The target is a TonB-dependent siderophore receptor from Pseudomonas: MTPYAGVVYDLNDVHSVYASYTSIFKPQPYRNQAGKLLEPREGDNYELGLKSEYFGGRLNTAFALYEVKLDNDAVADGTVAGSDGLITAYRAEKTTTRGIDMEVSGKLAPGWNLAASYTHSRVKDNDGERVKTTIPMDMFKLWSTYQLPGELERLTVGGGVNWQSGMHFTATPWQVGNPVKIKQGDYATVGLMARYQFTRQWSATATVNNLFDKQYFSSFDDNFNSASYGEPRNFMLSSKLEF

The starting nanobody, numbered sequentially along its chain: QVQLQESGGGLVQAGGSLRLSCAASERISSLLQMGWFRQGPGKEREFAAAILWRLDVTYYADSVKGRFTISRDNDKNTVYLQMNSLKPDDTAVYYCAARKRGRELFPTKPSDMDYWGQGTQVTVSS

A model of the two together, with the target as the first chain:
């Protein structure tokens, strides 16, 4: 059961402010150095935000500041025996997360769609040191499409960017005799699309993802000393028939 | 498809040194790991040394730590294994291996590797 309380106040027809509180309870799969599961994460989330609706709700923006205080949050602390050798062990810690979320979505004009978001999040332990370093502190996403005017109205073009700040963790795999810092700096990928409307019911869309063939890890899993690779440049052609 | 070509094997006396080379047919920066495995007489193929390409991290089997050093030359698409203080127990066919996809950061099992060279014999006499 997660208690919740919130207040919303409409400043005018466009802007609303809100403040909210949410309690947190979430079981977790992490083990300490003795091999025992940590107790569930418990805590409080405080949020203050501004929501805005423009053009009769066709374009929406949101801005939020938040602070999450957790007990029993898992923080890396040595190693413990796993199925194939040593894996990261964790300790329960009091952590504080402070962050910013920004979003915009909707239509800037007829035929012009936009979705963008920016998040900032920093997690600190009780000593003020940054933890959860496998989670990027900053992320930005942008996607926009534009239906061309006039004689090219059957053609919609678009593009976007996914960017994130760096990630790291320290591992001591038995295969390596010393602690090793595993690190990736910030990176960005770019996508493009084009859609052609052959008839009112039939369209085709061509998309390229990761246009510049950026090689990157999409995530680190310090619990298992593993990583997921981001997809290389790829192309997609799809067709849509509506009734 | 990655092709791997080993060279540098041979006969050496105990205490001696050899350097193995493995050339790859494509840019080694497109690979996750390259490394060396070895198979002694009547034994299974075992891990010796590897380099995690994108993070520039090297790692070694306990039996060769301090004696073997893996290194690379990106311009030549080649990895090297410098083997010092060789022992008769180091006698084996040495295989170059590479891995292009996967999630494990420090794989040490032969089944984790995607591409293999043909092997080069190293014999250490007593």
């Amino acid at each position: 059961m997660t208690p919740y309380a919130g207040v919303v106040y409409d400043l005018n027809d466009v802007h609303s402010v809100y403040a909210s509180y949410t309690s947190i309870f979430k079981p977790q799969p992490y083990r300490n150095q003795a091999g025992k599961l940590l107790e569930p994460r418990e805590g409080d989330n405080y949020e203050l935000g501004l929501k805005s609706e423009y053009f009769g709700g066709r374009l929406n923006t949101a801005f939020a500041l938040y602070e999450v205080k957790l007990d029993n949050d898992a923080v890396a602390d040595g190693t413990v025996a796993g199925s194939d050798g040593l894996i990261t062990a964790y300790r329960a810690e009091k952590t504080t997360t402070r962050g910013i979320d920004m979003e915009v979505s909707g239509k800037l004009a007829p035929g012009w769609n936009l979705a963008a978001s920016y998040t900032h999040s920093r997690v600190k332990d009780n000593d003020g040191e940054r933890v959860k370093t496998t989670i990027p502190m900053d992320m930005f996403k942008l996607w926009s499409t534009y239906q061309l005017p006039g004689e090219l109205e059957r053609l919609t073009v678009g593009g976007g960017v996914n960017w994130q700040s760096g990630m790291h963790f320290t591992a001591t795999p038995w295969q390596v005799g010393n602690p090793v810092k595993i690190k990736q700096g910030d990176y960005a990928t770019v996508g493009l699309m084009a859609r052609y409307q052959f008839t009112r019911q039939w369209s085709a869309t061509a998309t390229v993802n990761n246009l510049f063939d950026k090689q990157y890890f999409s995530s680190f899993d310090d619990n298992f000393n593993s990583a997921s690779y981001g997809e290389p440049r790829n192309f997609m052609l799809s067709s849509k028939l509506e009734f | 498809q990655v092709q791997l070509q080993e060279s540098g094997g041979g006969l050496v006396q105990a205490g001696g040194s050899l350097r193995l080379s493995c050339a790859a047919s494509e840019r080694i920066s497109s690979l996750l790991q390259m490394g060396w495995f070895r198979q002694g007489p009547g034994k299974e193929r075992e891990f010796a040394a590897a380099i995690l390409w994108r993070l520039d991290v090297t790692y070694y089997a306990d039996s060769v730590k301090g004696r073997f050093t893996i290194s690379r030359d990106n311009d030549k698409n080649t990895v090297y294994l410098q083997m010092n203080s060789l022992k008769p127990d180091d006698t084996a066919v040495y295989y170059c291996a590479a891995r292009k996809r996967g999630r494990e950061l420090f794989p040490t099992k032969p089944s984790d590797m995607d591409y293999w060279g043909q092997g080069t014999q190293v014999t250490v006499s007593s």

All structures and binding changes come from computational prediction of each mutant's interface, and none is measured.

Carrying L31I, the binder is predicted to hold the target more strongly than the starting design does. Neither leucine nor isoleucine makes a steady target contact from this CDR1 position, and binder L55 loses its packing against target I182, so the contacts do not explain the gain. The mutant becomes the running best.

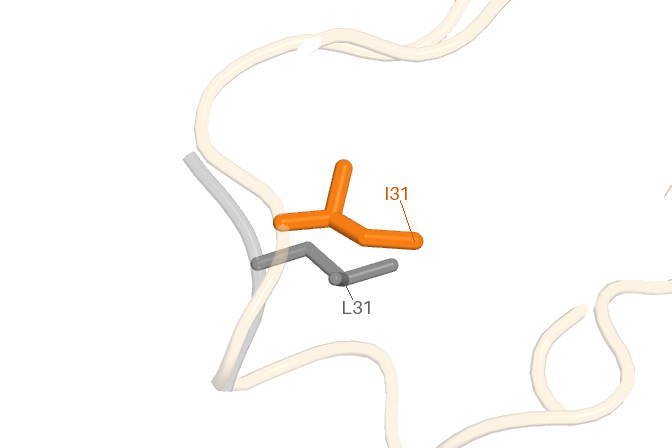
L31I is shown with the old side chain gray and the new one orange; target residues, blue in close-ups, are too distant to be drawn. The close-ups each come from a single predicted structure, whose polar contacts are dashed; the text goes by what most predictions agree on, which may be fewer bonds.

Prediction places the CDR3 swaps R103G and P107G above the running best. G103 gives up arginine's hydrogen bond to target S228 but keeps the backbone bond to target A227, while position 107 has no steady contact either way. Binder L32 and L55 gain hydrophobic contacts as L105 loses some. Glycine's flexibility may let the loop settle differently, though neither swap can be credited alone. Both are carried forward.

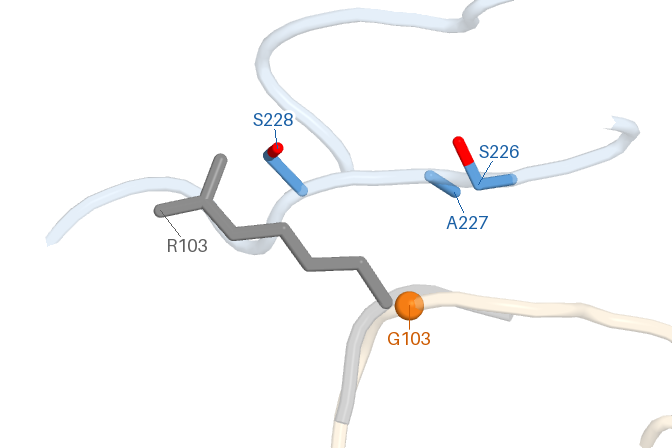
R103G is shown with target S226, A227 and S228.

T108L renders the modelled binder far less sticky toward the target. In CDR3, threonine rests against target Q175, and leucine also reaches target P173 and V176. However, binder F106 loses both its packing and its backbone hydrogen bond with Q175, suggesting that the larger side chain disturbs its neighbour. T108 stays.

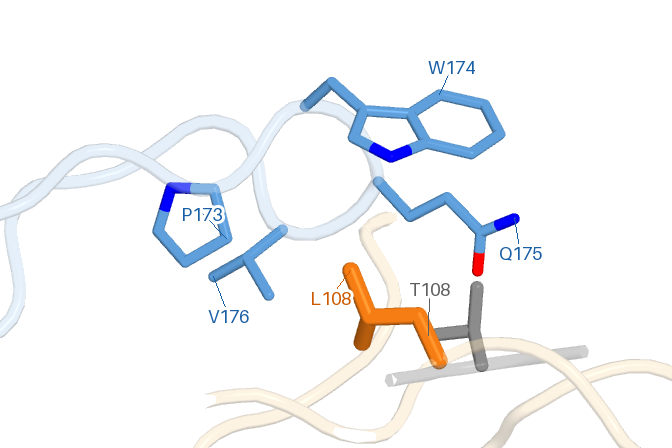
T108L is shown with target P173, W174, Q175 and V176.

For L32F with G103R, the prediction is much worse binding. In the running best, binder L32 in CDR1 lies against target F217 and bonds through its backbone to target Y229, while G103 pairs with the backbone of target A227. The mutant cannot be placed reliably. Since earlier designs accommodate R103, suspicion falls on the bulky phenylalanine, although it is not tested alone. Both swaps are dropped.

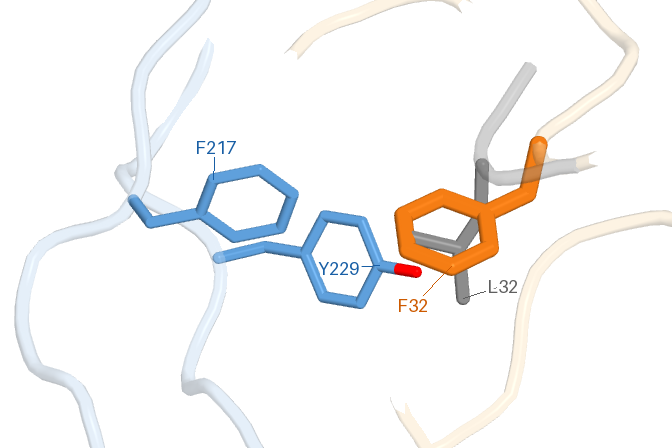
L32F is shown with target F217 and Y229.

With G102V and T108H in CDR3, the binder forms a far weaker predicted interaction than the running best. Binder G102 originally grazes target A227 and Y229, and T108 meets target Q175. Either larger side chain could crowd the loop, but the mutant yields no dependable binding geometry to confirm this. Neither is kept.

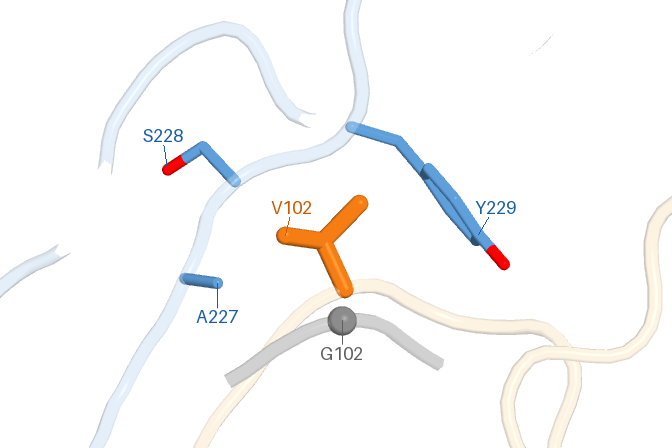
G102V is shown with target A227, S228 and Y229.

The CDR2 swap L52F falls below the running best in computed binding. Phenylalanine packs against target I182, which leucine only brushes, but the binder shifts. Despite new contacts elsewhere, binder L55 leaves target I182 and F220, and binder G103 loses its backbone bond to target A227. The ring seems to need more room than the site offers, and L52 stays.

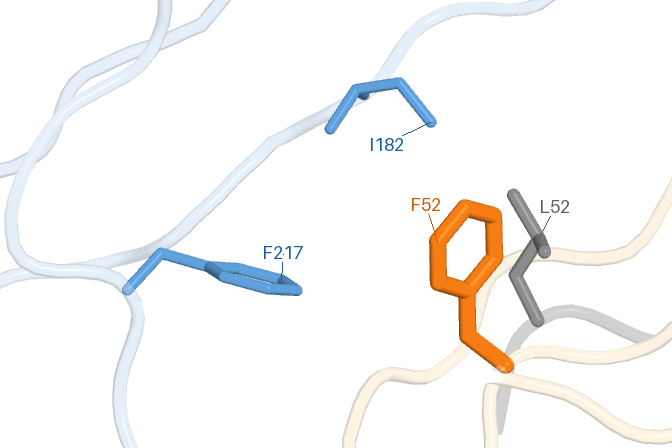
L52F is shown with target I182 and F217.

Together, R54H and F106R are expected to make the binder far less sticky. Before the swaps, R54 in CDR2 hydrogen-bonds to target Q215, and F106 in CDR3 nestles among target A171, P173, Q175, V176 and N225. The mutant's placement is uncertain. A charge plausibly suits that uncharged, partly hydrophobic patch poorly, but the histidine may also contribute. Both are discarded.

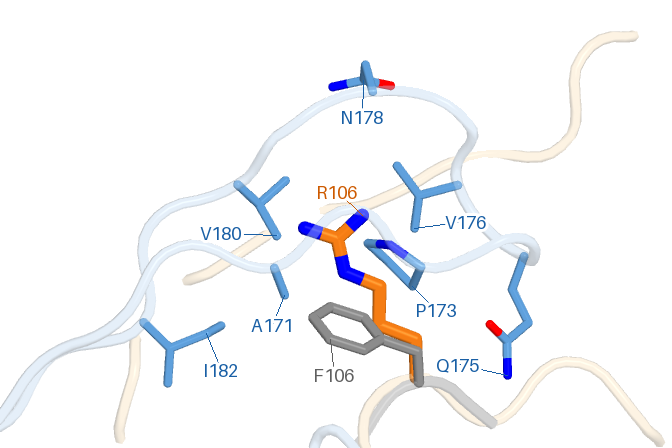
F106R, laid onto the earlier design's pose, is shown with target residues including A171, P173, Q175 and V176.

Much worse binding is the forecast for Y59I with L105R. Binder Y59 in CDR2 normally leans on target V176, while L105 in CDR3 contacts target I182, N225 and S226 and pairs with the N225 backbone. No trustworthy arrangement emerges for the mutant. Removing the ring, putting a charge into a packed site, or both could be responsible, and the running best stands.

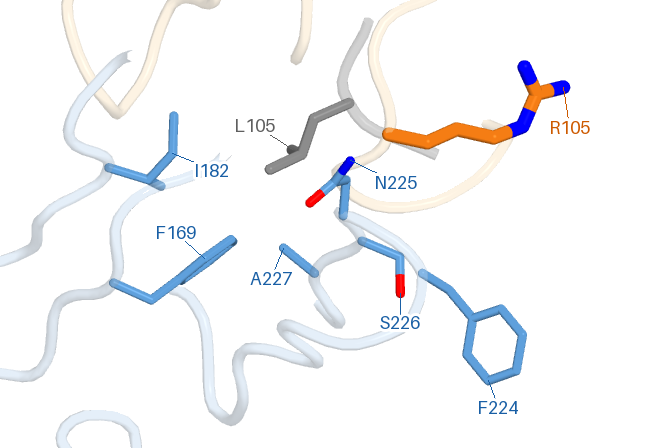
L105R, laid onto the earlier design's pose, is shown with target residues including F169, I182, N225 and S226.

Carrying G102A, the binder roughly matches the running best in predicted strength. Glycine only skims the target, whereas alanine's methyl group settles against target S228 and Y229. Binder F106 meanwhile stops packing against target Q175. A small side chain appears to fit without net benefit, and the swap is not adopted.

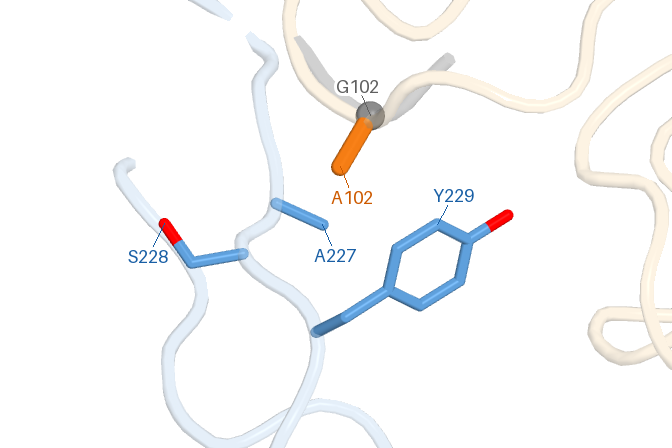
G102A is shown with target A227, S228 and Y229.

Prediction puts Q33K far above the running best. Neither residue at this CDR1 position touches the target steadily. Instead, binder R101 gains a backbone hydrogen bond with target Y229 and a salt bridge with target E231. Binder L105 also regains target A227, though F106 loses its packing against target Q175. The lysine may act indirectly by repositioning CDR3, and the mutant becomes the running best.

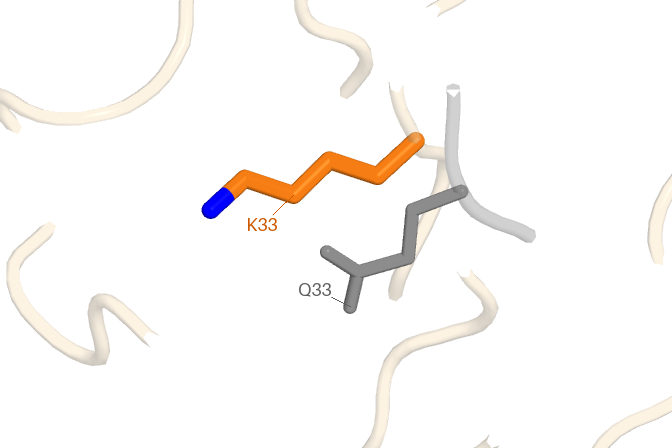
Q33K is shown with no target residue near enough to draw.

L52I leaves the modelled binder less sticky. Isoleucine loses leucine's light touch on target I182, and new hydrogen bonds between binder T108 and target D84 do not compensate. Since phenylalanine also fares worse, leucine's shape seems to matter beyond its hydrophobicity. L52 is retained.

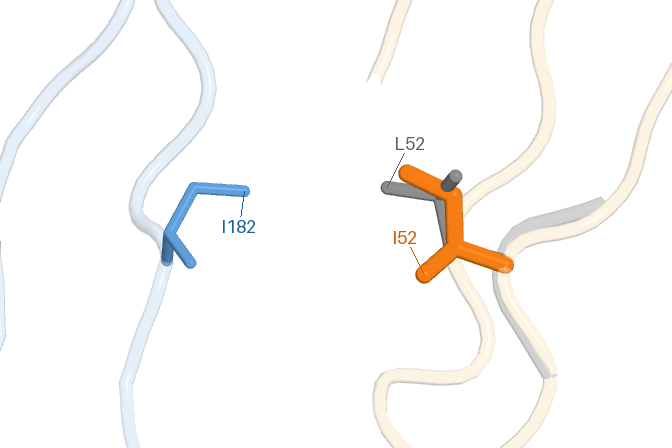
L52I is shown with target I182.

For R54W with R101H, the expectation is worse binding. Tryptophan preserves the hydrogen bond to target Q215 and the packing against target Y229. Histidine, however, only grazes Y229, losing both the backbone bond to it and the salt bridge to target E231. The larger contact loss points to binder position 101 without isolating it. Neither swap is kept.

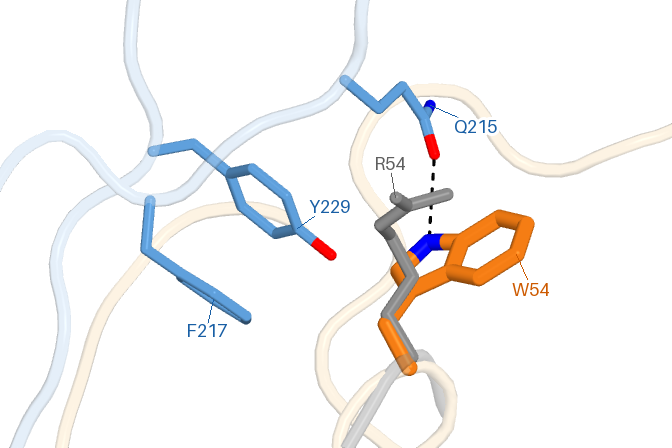
R54W is shown with target Q215, F217 and Y229.

With S30E and R54E, the predicted interaction is about as strong as that of the running best. In CDR1, E30 keeps serine's contact with target Y229, reaches target P232 and Q215, and adds a backbone hydrogen bond to the latter. Binder E54 trades Q215 for target F217 while staying against Y229. One swap may offset the other, and the pair is not carried forward.

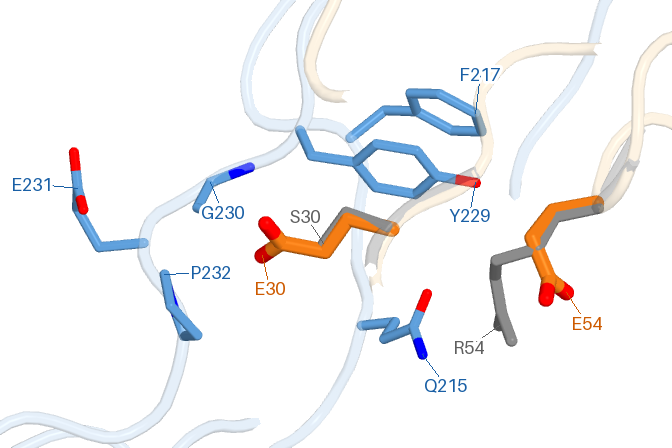
S30E and R54E are shown with target residues including Q215, F217, Y229 and P232.

R27Y comes out level with the running best in computed binding. Arginine at this CDR1 position has no lasting target contact, whereas tyrosine hydrogen-bonds to target Q215. Binder L105 loses its contact with target A227, which may cancel any benefit. R27 stays.

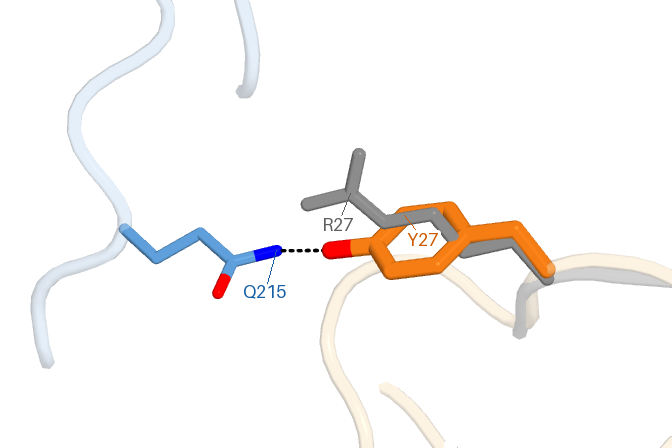
R27Y is shown with target Q215.

R101L makes the modelled binder about as sticky as before. Leucine cannot form the salt bridge to target E231 but keeps the backbone bond to target Y229. Binder R54 gains target F217, and binder L105 loses target A227. This suggests that backbone pairing matters more than charge at position 101. The running best is unchanged.

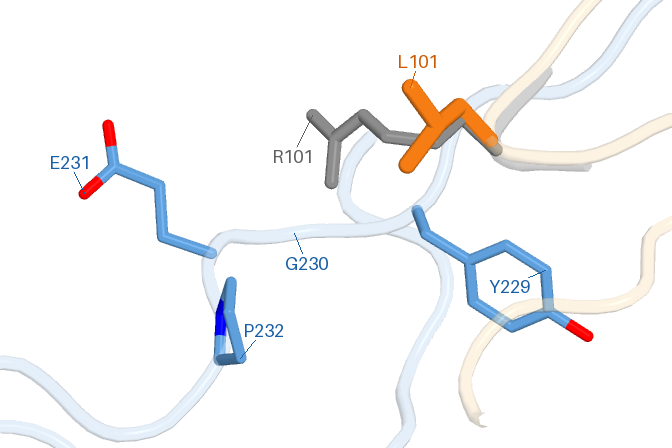
R101L is shown with target Y229, G230, E231 and P232.

The prediction for R101K with G102P is much worse binding. Lysine keeps the positive charge yet loses the links to target Y229 and E231, and proline only skims target A227 to Y229. Binder S30 and L105 also lose packing contacts. Proline's rigid backbone may prevent the neighbouring residue from pairing, though the swaps are not tested separately. Both are dropped.

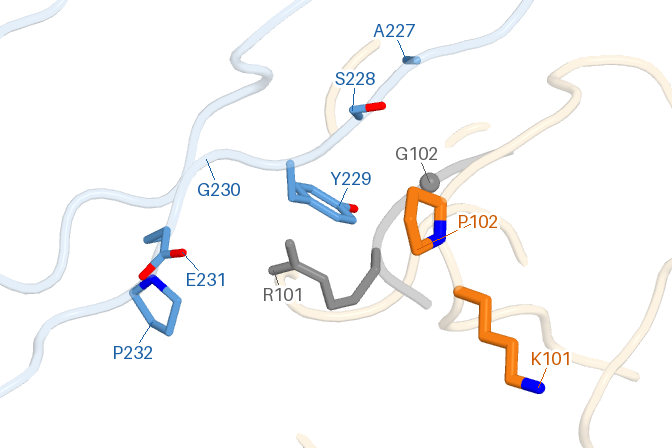
R101K and G102P are shown with target A227 through P232.

The overall best design carries L31I, Q33K, R103G and P107G and is predicted to bind far better than the start, with moderate confidence in its interface: QVQLQESGGGLVQAGGSLRLSCAASERISSILKMGWFRQGPGKEREFAAAILWRLDVTYYADSVKGRFTISRDNDKNTVYLQMNSLKPDDTAVYYCAARKRGGELFGTKPSDMDYWGQGTQVTVSS

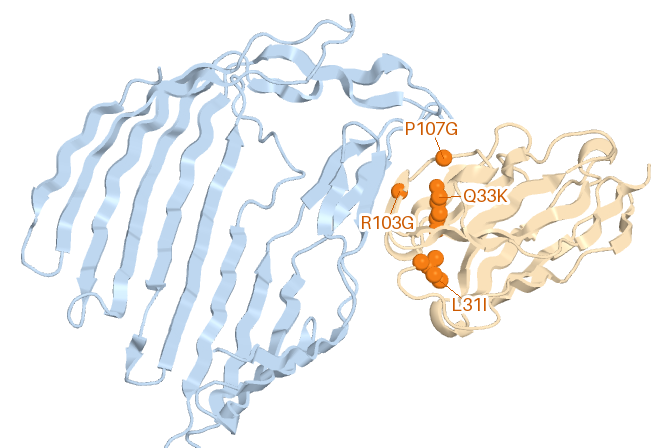
The final complex is shown with the target pale blue, the binder pale orange and the side chains that differ from the start as orange spheres.

The predictions favor a binder whose CDR3 backbone pairs with a target strand, with binder positions 101, 103 and 105 meeting target Y229, A227 and N225. They accept arginine or leucine at 101 and glycine or alanine at 102, and they favor glycines at 103 and 107 as a pair. In CDR1, they prefer I31 and especially K33, which appears to act indirectly.

Hydrophobic binder side chains supply much of the remaining interface: L105 and F106 near target I182, L32 and L55 against target F217, and V57 and Y59 against target V180 and V176. The predictions also prefer leucine at binder position 52 and the small, polar T108 beside target Q175. They argue against phenylalanine or isoleucine at 52 and leucine at 108. Less certainly, because the evidence comes from paired swaps, they disfavor arginine at 105 or 106, valine or proline at 102, and phenylalanine at 32, along with changes that cost position 101 its backbone bond.